# Reading a minibinder's interface with a Ketobacter peptidase domain

The binder covers a largely hydrophobic surface of strands and neighbouring loops on a Peptidase S24/S26A/S26B/S26C domain-containing protein from Ketobacter sp. Every structure and every effect on binding here comes from a model's predictions, not from measurement.

Target: MNVIERLIGIFKVNGKSMLPILAEGDFVITSRLLSKIRSNDLVVVEHPVYGRLVKRVLEVSNDNRLWLCGNNTSSLTPEKIGWINAEDIKGKVYFSIKK

Starting binder, a helical protein of 94 residues: MSEDKEFLYNFLREALKKPLSEEALKEIIEGIELVIKDLEKVRDNPKDADYSNPEYAKELFDKFDEEEVKKLIQEEIDILKEILEKFKEKLASQ

Here is the predicted structure of the unmutated complex.
């Protein structure tokens, strides 16, 4: 089991699905420990098919799964992403640092 | 301190060396302040917090008791406060 030491994380933004709010090469600062994820939050997830994604939360289910979208028309649709399980959530985004 | 923790703090220290606009500095300062505020809330009542990732929280409390979790959180707070002050100094110098 990996050591559980990453209270605050940092991830590089890849792709253009979050333009204009996040650009490729930007960095996001995240936490898995802090306040509960709500609609309109940005999150980092590890998708079983698409890999690491930064997306906006459309809906949080009663069992804490996430329904996600991008920020523009080039983004994967929520239906292609599917519901994201809690174990795949890498963290809630608190702020970003532009490249 | 783990490699992930060192990477984040080294990244923030490198960002201090870059030319940053007043707006960018204010955003970073406000973000770090928000993280510290939320860490302090969780530190004060770790078992009662509404965690962004409940499965991570469960694993954390399976491995560490409440006092150990408070210490881990306090270590993050202390480092972030140090870095926050450096960003504030950079803003004031511009």
């Amino acid at each position: 089991m990996n050591v559980i030491e990453r209270l605050i994380g940092i991830f590089k933004v890849n792709g253009k699905s979050m333009l204009p709010i996040l650009a490729e090469g930007d960095f996001v600062i995240t936490s898995r420990l802090l306040s509960k994820i709500r609609s309109n939050d940005l999150v980092v997830v590890e998708h079983p098919v698409y890999g690491r994604l930064v997306k906006r939360v459309l809906e949080v289910s009663n069992d804490n799964r996430l329904w996600l979208c991008g920020n523009n028309t080039s983004s994967l649709t929520p239906e292609k992403i599917g519901w994201i399980n809690a174990e795949d959530i890498k963290g809630k985004v608190y702020f970003s640092i532009k490249k | 301190m783990s490699e992930d923790k060192e990477f984040l703090y080294n990244f923030l220290r490198e960002a201090l060396k870059k030319p940053l606009s007043e707006e960018a500095l204010k955003e970073i300062i406000e973000g770090i302040e928000l993280v510290i505020k939320d860490l302090e809330k969780v530190r004060d009542n770790p078992k009662d917090a509404d965690y962004s990732n409940p499965e991570y929280a469960k694993e954390l409390f399976d491995k560490f008791d409440e006092e150990e979790v408070k210490k881990l959180i306090q270590e993050e707070i202390d480092i972030l406060k140090e870095i926050l002050e450096k960003f504030k100094e950079k803003l004031a110098s511009q």

Each design is compared with the reference, the best design so far. Mutations are always in the binder, and target residues are marked as such.

## Design 1

Q: Tyr56 rests on target Ile4, Leu7, Arg32 and Leu33; Glu59 grazes target Ile4. How is predicted binding affected by Tyr56→Phe with Glu59→Lys?

A: Positively, and both are kept. Phe56 retains target Leu7, Arg32 and Leu33, while Lys59 makes no stable contact. Shedding the hydroxyl may suit this greasy patch, though neither mutation is isolated.

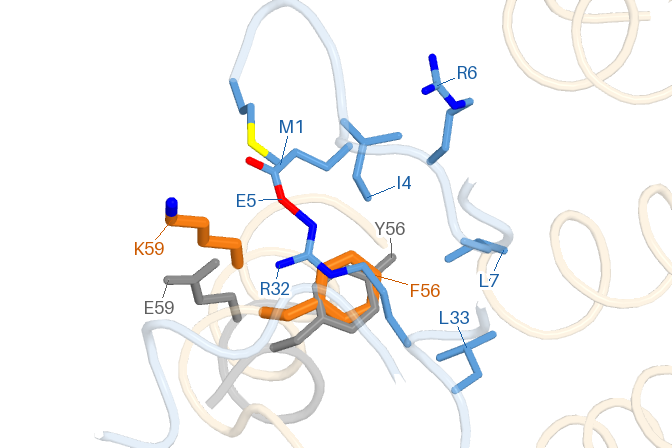
Tyr56→Phe and Glu59→Lys near target Ile4, Leu7, Arg32 and Leu33, with old side chains gray, new ones orange and target residues blue. Only one of the repeated predictions is pictured each time, with dashes for its possible hydrogen bonds; the text follows the consensus of the predictions, so the two can differ.

## Design 2

Q: Glu76, in helix 4, only brushes target Leu7 and Ile8. What's the verdict on Glu76→Tyr?

A: Favourable: predicted binding improves, and Tyr76 joins the reference. Its ring lies against both residues, probably covering them better than a carboxylate can.

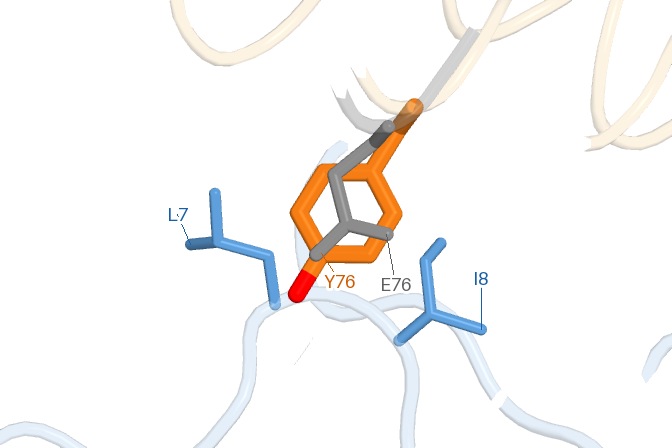
Glu76→Tyr beside target Leu7 and Ile8.

## Design 3

Q: Lys59 has no stable partner, Ile73 touches target Leu33, and Tyr76 covers target Leu7 and Ile8. Does the Lys59→Arg, Ile73→Val, Tyr76→Asp variant lose affinity?

A: Yes, predicted affinity falls sharply. The binder shifts: Val73 meets target Val3, Asp76 hydrogen-bonds to target Ile4's backbone, and Arg59 stays free. Lost hydrophobic cover is a likely cause.

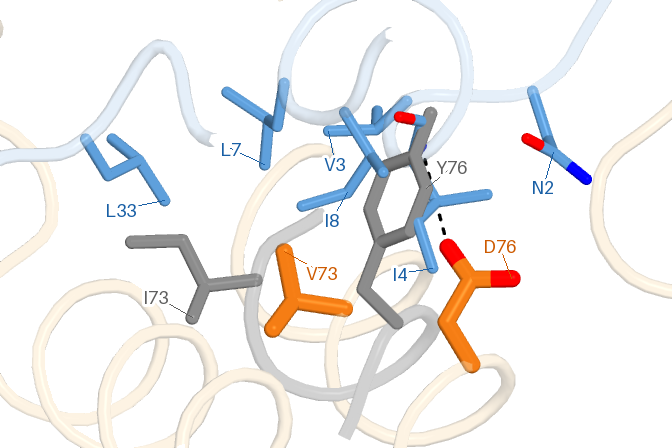
Tyr76→Asp and Ile73→Val near target Val3, Ile4, Leu7, Ile8 and Leu33.

## Design 4

Q: Leu8 contacts target Ile8 and Ile10, while Phe56 and Tyr76 share target Leu7. Are Leu8→Ala, Phe56→Tyr and Tyr76→Glu together a help, a hindrance or neither?

A: A hindrance to predicted binding. The binder moves, Tyr56 and Glu76 hydrogen-bond to the target backbone, and Ala8 keeps its partners. The new bonds apparently cannot offset packing lost elsewhere, including at target Ile29 and Ile97.

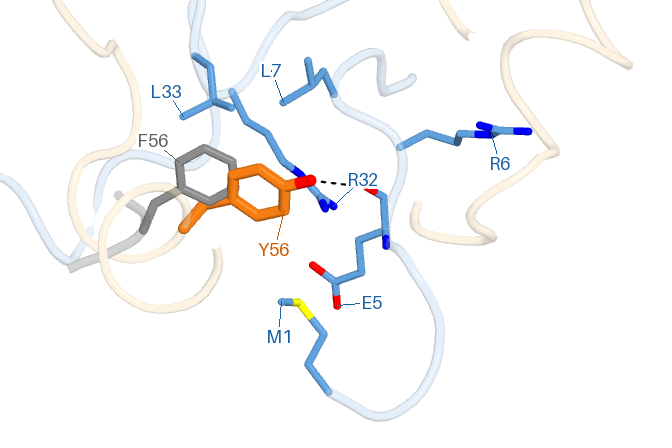
Phe56→Tyr near target Glu5, Leu7, Arg32 and Leu33.

## Design 5

Q: Leu8 sits on target Ile8 and Ile10, Leu12 on target Phe95, and Ile28 on target Phe95 and Ile97. True or false: Leu8→Asn, Leu12→Met and Ile28→Met change binding very little.

A: False; predicted binding deteriorates badly. The binder cannot be placed reliably, so no new contacts can be read. Polar asparagine against isoleucines is one suspect.

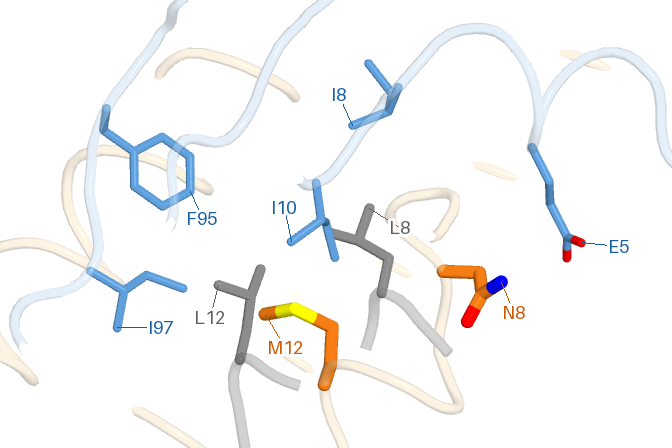
Leu8→Asn and Leu12→Met near target Ile8, Ile10 and Phe95.

## Design 6

Q: Val42, in helix 2, touches target Leu33. Describe how the Val42→Ser variant binds.

A: It is predicted to bind much as the reference does, and is not kept. Serine still reaches target Leu33, suggesting a tolerant position.

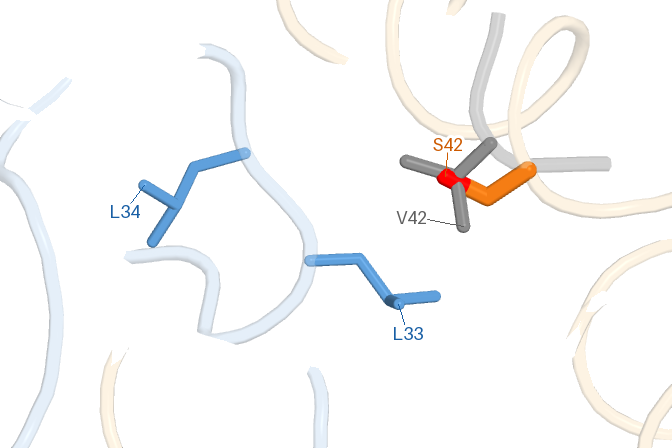
Val42→Ser beside target Leu33 and Leu34.

## Design 7

Q: Tyr51 skims the target's Arg32–Ser35 loop, Lys59 is free, and Leu72 touches target Leu7. How do Tyr51→Trp, Lys59→His and Leu72→Val affect predicted binding?

A: Negatively. Trp51 meets target Leu33, His59 stays free, and Val72 trades target Leu7 for Ile4. Binder Asp4 also nears target Glu5, possibly adding repulsion.

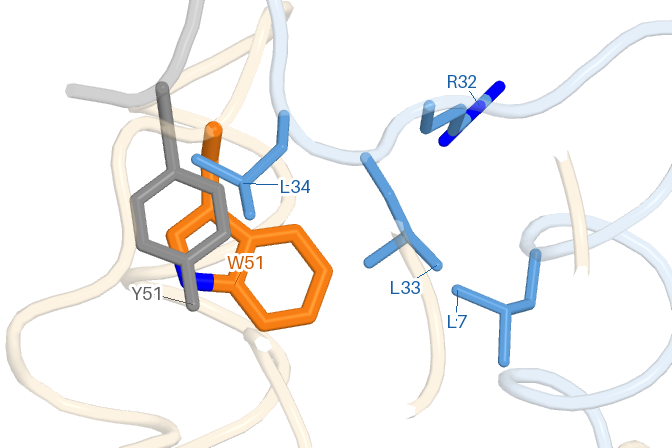
Tyr51→Trp beside target Arg32, Leu33 and Leu34.

## Design 8

Q: Asp38 hydrogen-bonds to target Tyr94, and Leu39 contacts target Ile8 and Leu33. What's the verdict on Asp38→Lys with Leu39→Glu?

A: Unfavourable, with far weaker predicted binding. Lys38 touches target Tyr94 without the hydrogen bond; Glu39 bonds to target Ser31 but leaves Ile8. Losing that Tyr94 bond and putting charge among leucines may both hurt.

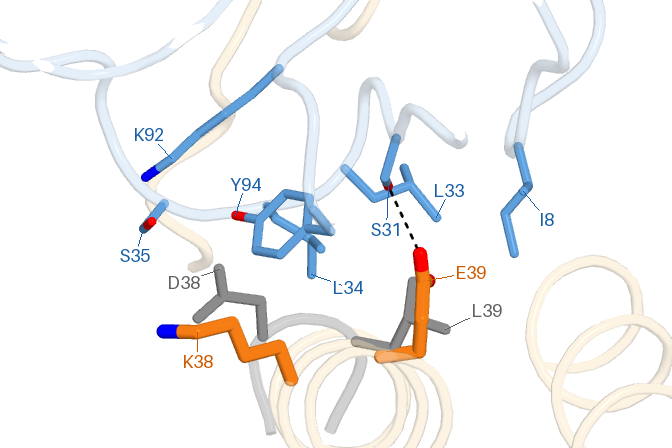
Leu39→Glu and Asp38→Lys near target Ile8, Ser31, Leu33, Leu34 and Tyr94.

## Design 9

Q: Tyr51 lightly touches the target's Arg32–Ser35 loop, and Lys59 has no lasting contact. Does the Tyr51→Phe, Lys59→Ile variant lose affinity?

A: No, predicted affinity is roughly preserved, and the reference stands. Phe51 settles on target Leu33 while binder Ile73 leaves it, perhaps an even trade. Ile59 finds no partner.

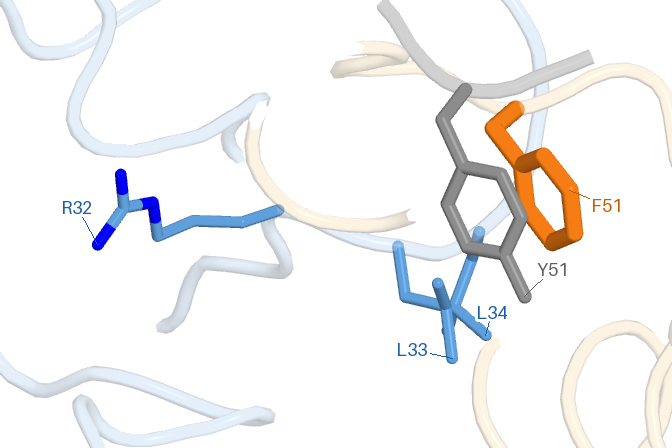
Tyr51→Phe beside target Arg32, Leu33 and Leu34.

## Design 10

Q: Glu27 grazes target Phe95, Ile32 rests on it, and loop residue Ser52 touches target Ile37. Do Glu27→Asp, Ile32→Leu and Ser52→Pro help, hinder or do neither?

A: They help predicted binding, and all enter the reference. Asp27 and Leu32 keep the same contacts, while Pro52 adds target Leu34, as does binder Asp38. Proline may stiffen the loop against nonpolar neighbours, but its share is not isolated.

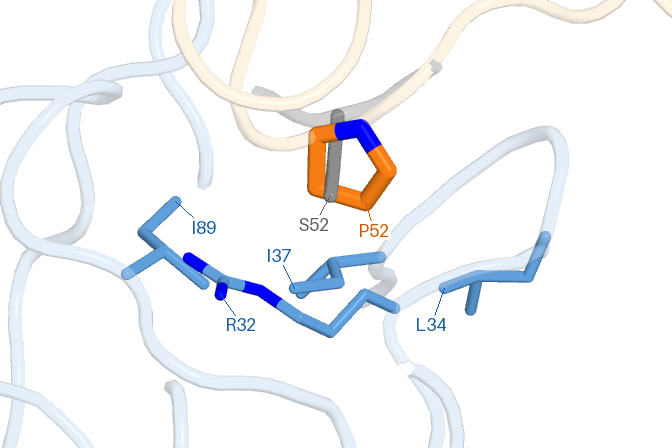
Ser52→Pro beside target Leu34 and Ile37.

## Design 11

Q: Leu8 lies on target Ile8 and Ile10, Ala49 brushes target Ser35, and Ile73 touches target Leu33. True or false: Leu8→Lys, Ala49→Lys and Ile73→Val change binding very little.

A: False; predicted binding drops steeply. Lys8 keeps its partners and adds backbone hydrogen bonds, but Lys49 and Val73 lack stable contacts. Charge beside the isoleucines and a shorter residue 73 are plausible costs.

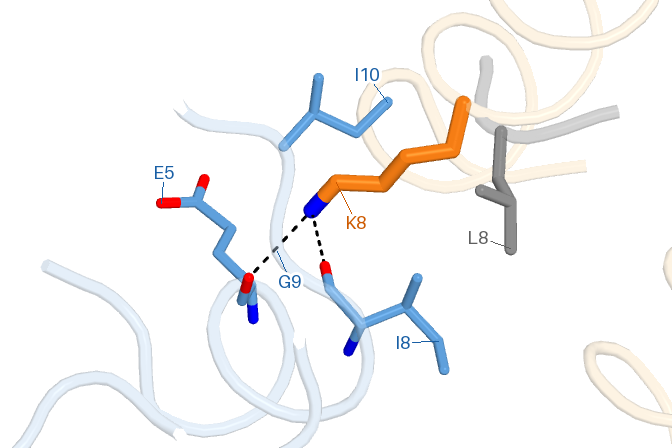
Leu8→Lys near target Glu5, Ile8 and Ile10.

## Design 12

Q: Val35 contacts target Tyr94, and Ala49 just reaches target Ser35. Describe how the Val35→Phe, Ala49→Ile variant binds.

A: About as tightly as the reference, by prediction, so neither is kept. Phe35 adds target Ile8 and Ser31, and Ile49 rests on target Ser35. Binder Leu39 loses target Ile8, among other losses that may cancel the gains.

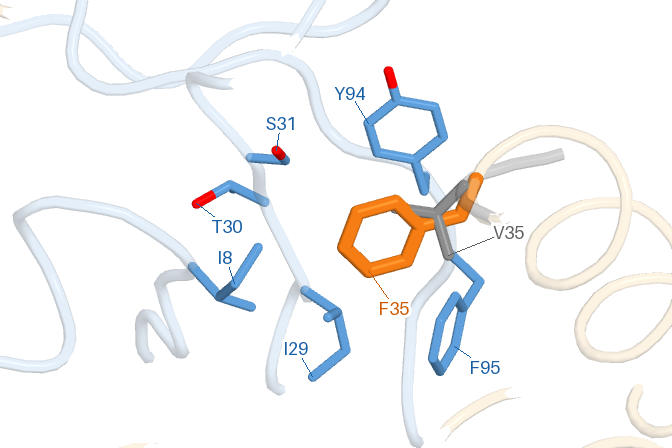
Val35→Phe near target Ile8, Ser31 and Tyr94.

## Design 13

Q: Asp38 touches target Leu34 and hydrogen-bonds to target Tyr94. How is predicted binding affected by Asp38→Ala?

A: Very negatively. Alanine holds neither contact. Together with design 8, this lone mutation suggests that the hydrogen bond anchors the interface.

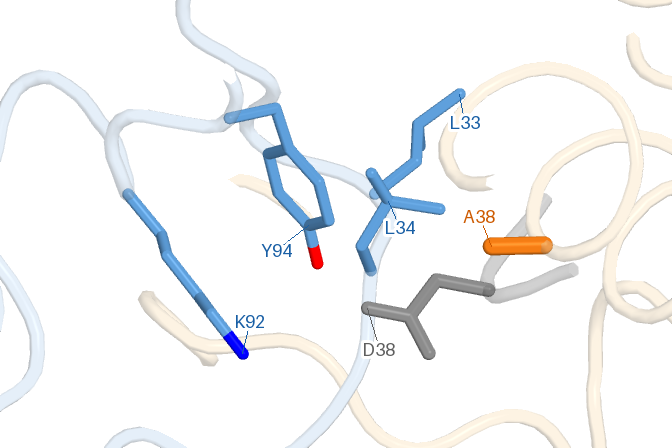
Asp38→Ala near target Leu34 and Tyr94.

## Design 14

Q: Leu12 sits against target Phe95, and Val35 against target Tyr94. What's the verdict on Leu12→Thr with Val35→Ile?

A: Unfavourable, with weaker predicted binding. Ile35 adds target Phe95, but Thr12 loses it and binder Leu8 leaves target Ile10. Threonine may be too short to seat helix 1.

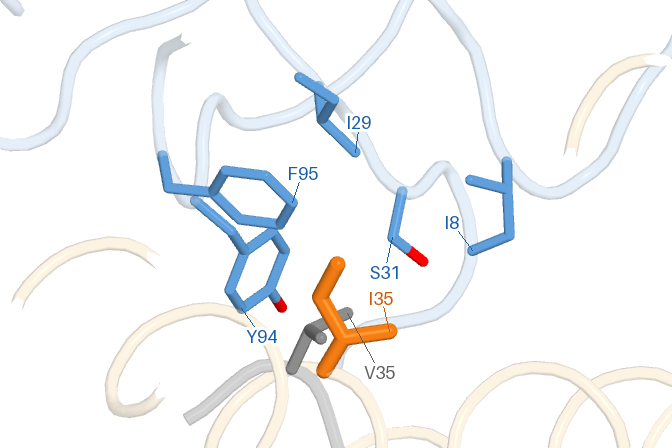
Val35→Ile beside target Tyr94 and Phe95.

## Design 15

Q: Phe11, in helix 1, spans target Ile10, Phe27 and Ile29. Does the Phe11→Ile variant lose affinity?

A: Yes, predicted affinity falls. Ile11 reaches only target Ile10, and binder Ile28 loses target Ile97. The broad ring seems necessary to bridge these strands.

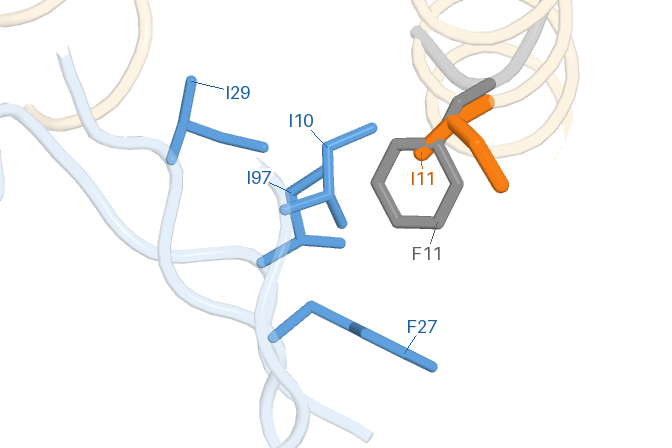
Phe11→Ile near target Ile10, Phe27, Ile29 and Ile97.

## Design 16

Q: Leu12 touches target Phe95, Ile73 target Leu33, and Tyr76 target Leu7 and Ile8. Are Leu12→Ala, Ile73→Leu and Tyr76→Phe a help, a hindrance or neither?

A: A severe hindrance to predicted binding. Leu73 and Phe76 keep their partners, but Ala12 loses target Phe95. As in design 14, shortening residue 12 is the likeliest cause, though it is not tested alone.

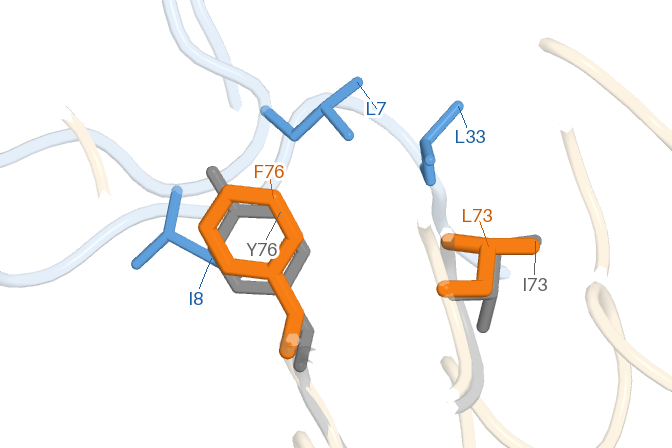
Tyr76→Phe and Ile73→Leu near target Leu7, Ile8 and Leu33.

## Design 17

Q: Binder Leu34 contacts target Tyr94, and Pro52 lies on target Leu34 and Ile37. True or false: Leu34→Met with Pro52→Asp changes binding very little.

A: False; predicted binding deteriorates. Met34 keeps target Tyr94, and Asp52 adds target Lys36 and a hydrogen bond to target Ile37's backbone. The contacts explain little, though losing proline's rigidity may matter.

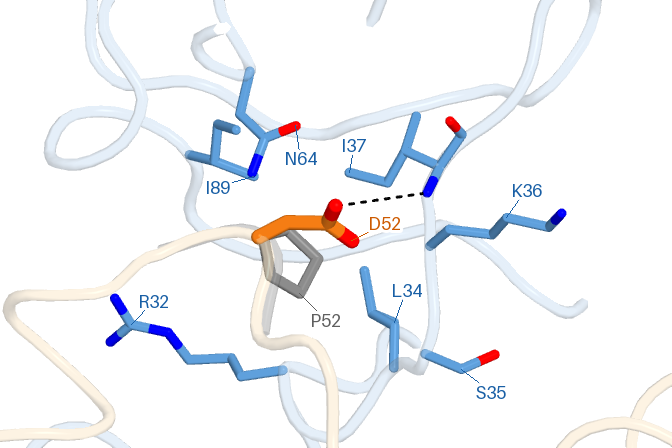
Pro52→Asp near target Leu34, Lys36 and Ile37.

## What this target wants

Design 10 is the best overall, with far better predicted binding than the start. It carries Glu27→Asp, Ile32→Leu, Ser52→Pro, Tyr56→Phe, Glu59→Lys and Glu76→Tyr.

Final binder: MSEDKEFLYNFLREALKKPLSEEALKDIIEGLELVIKDLEKVRDNPKDADYPNPEFAKKLFDKFDEEEVKKLIQEYIDILKEILEKFKEKLASQ

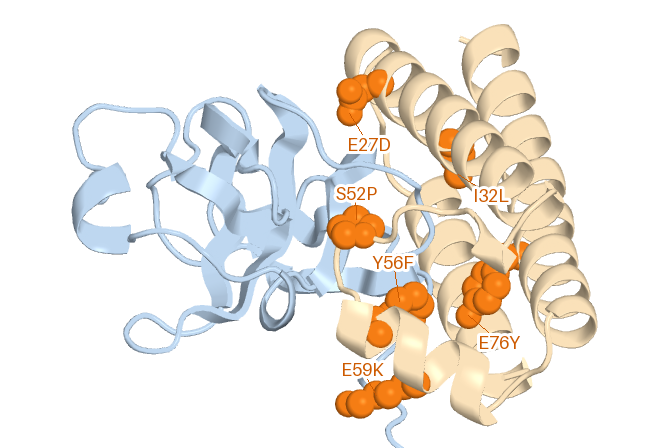
The final complex, with the target pale blue, the binder pale orange and side chains that differ from the start as orange spheres.

The predictions favour broad hydrophobic cover with a polar anchor. Single mutations support an aromatic ring at binder position 11 across target Ile10, Phe27 and Ile29, tyrosine at 76 over target Leu7 and Ile8, and aspartate at 38 bonding to target Tyr94.

Combined mutations suggest keeping binder Leu8 and Leu39 against target Ile8, Leu12 against target Phe95, Phe56 and Ile73 against target Leu33, and Pro52 against target Leu34 and Ile37. Binder positions 42 and 59 look more forgiving.

Avoid shrinking the main nonpolar side chains or replacing them with charged ones: in these models, extra backbone hydrogen bonds do not rescue such designs.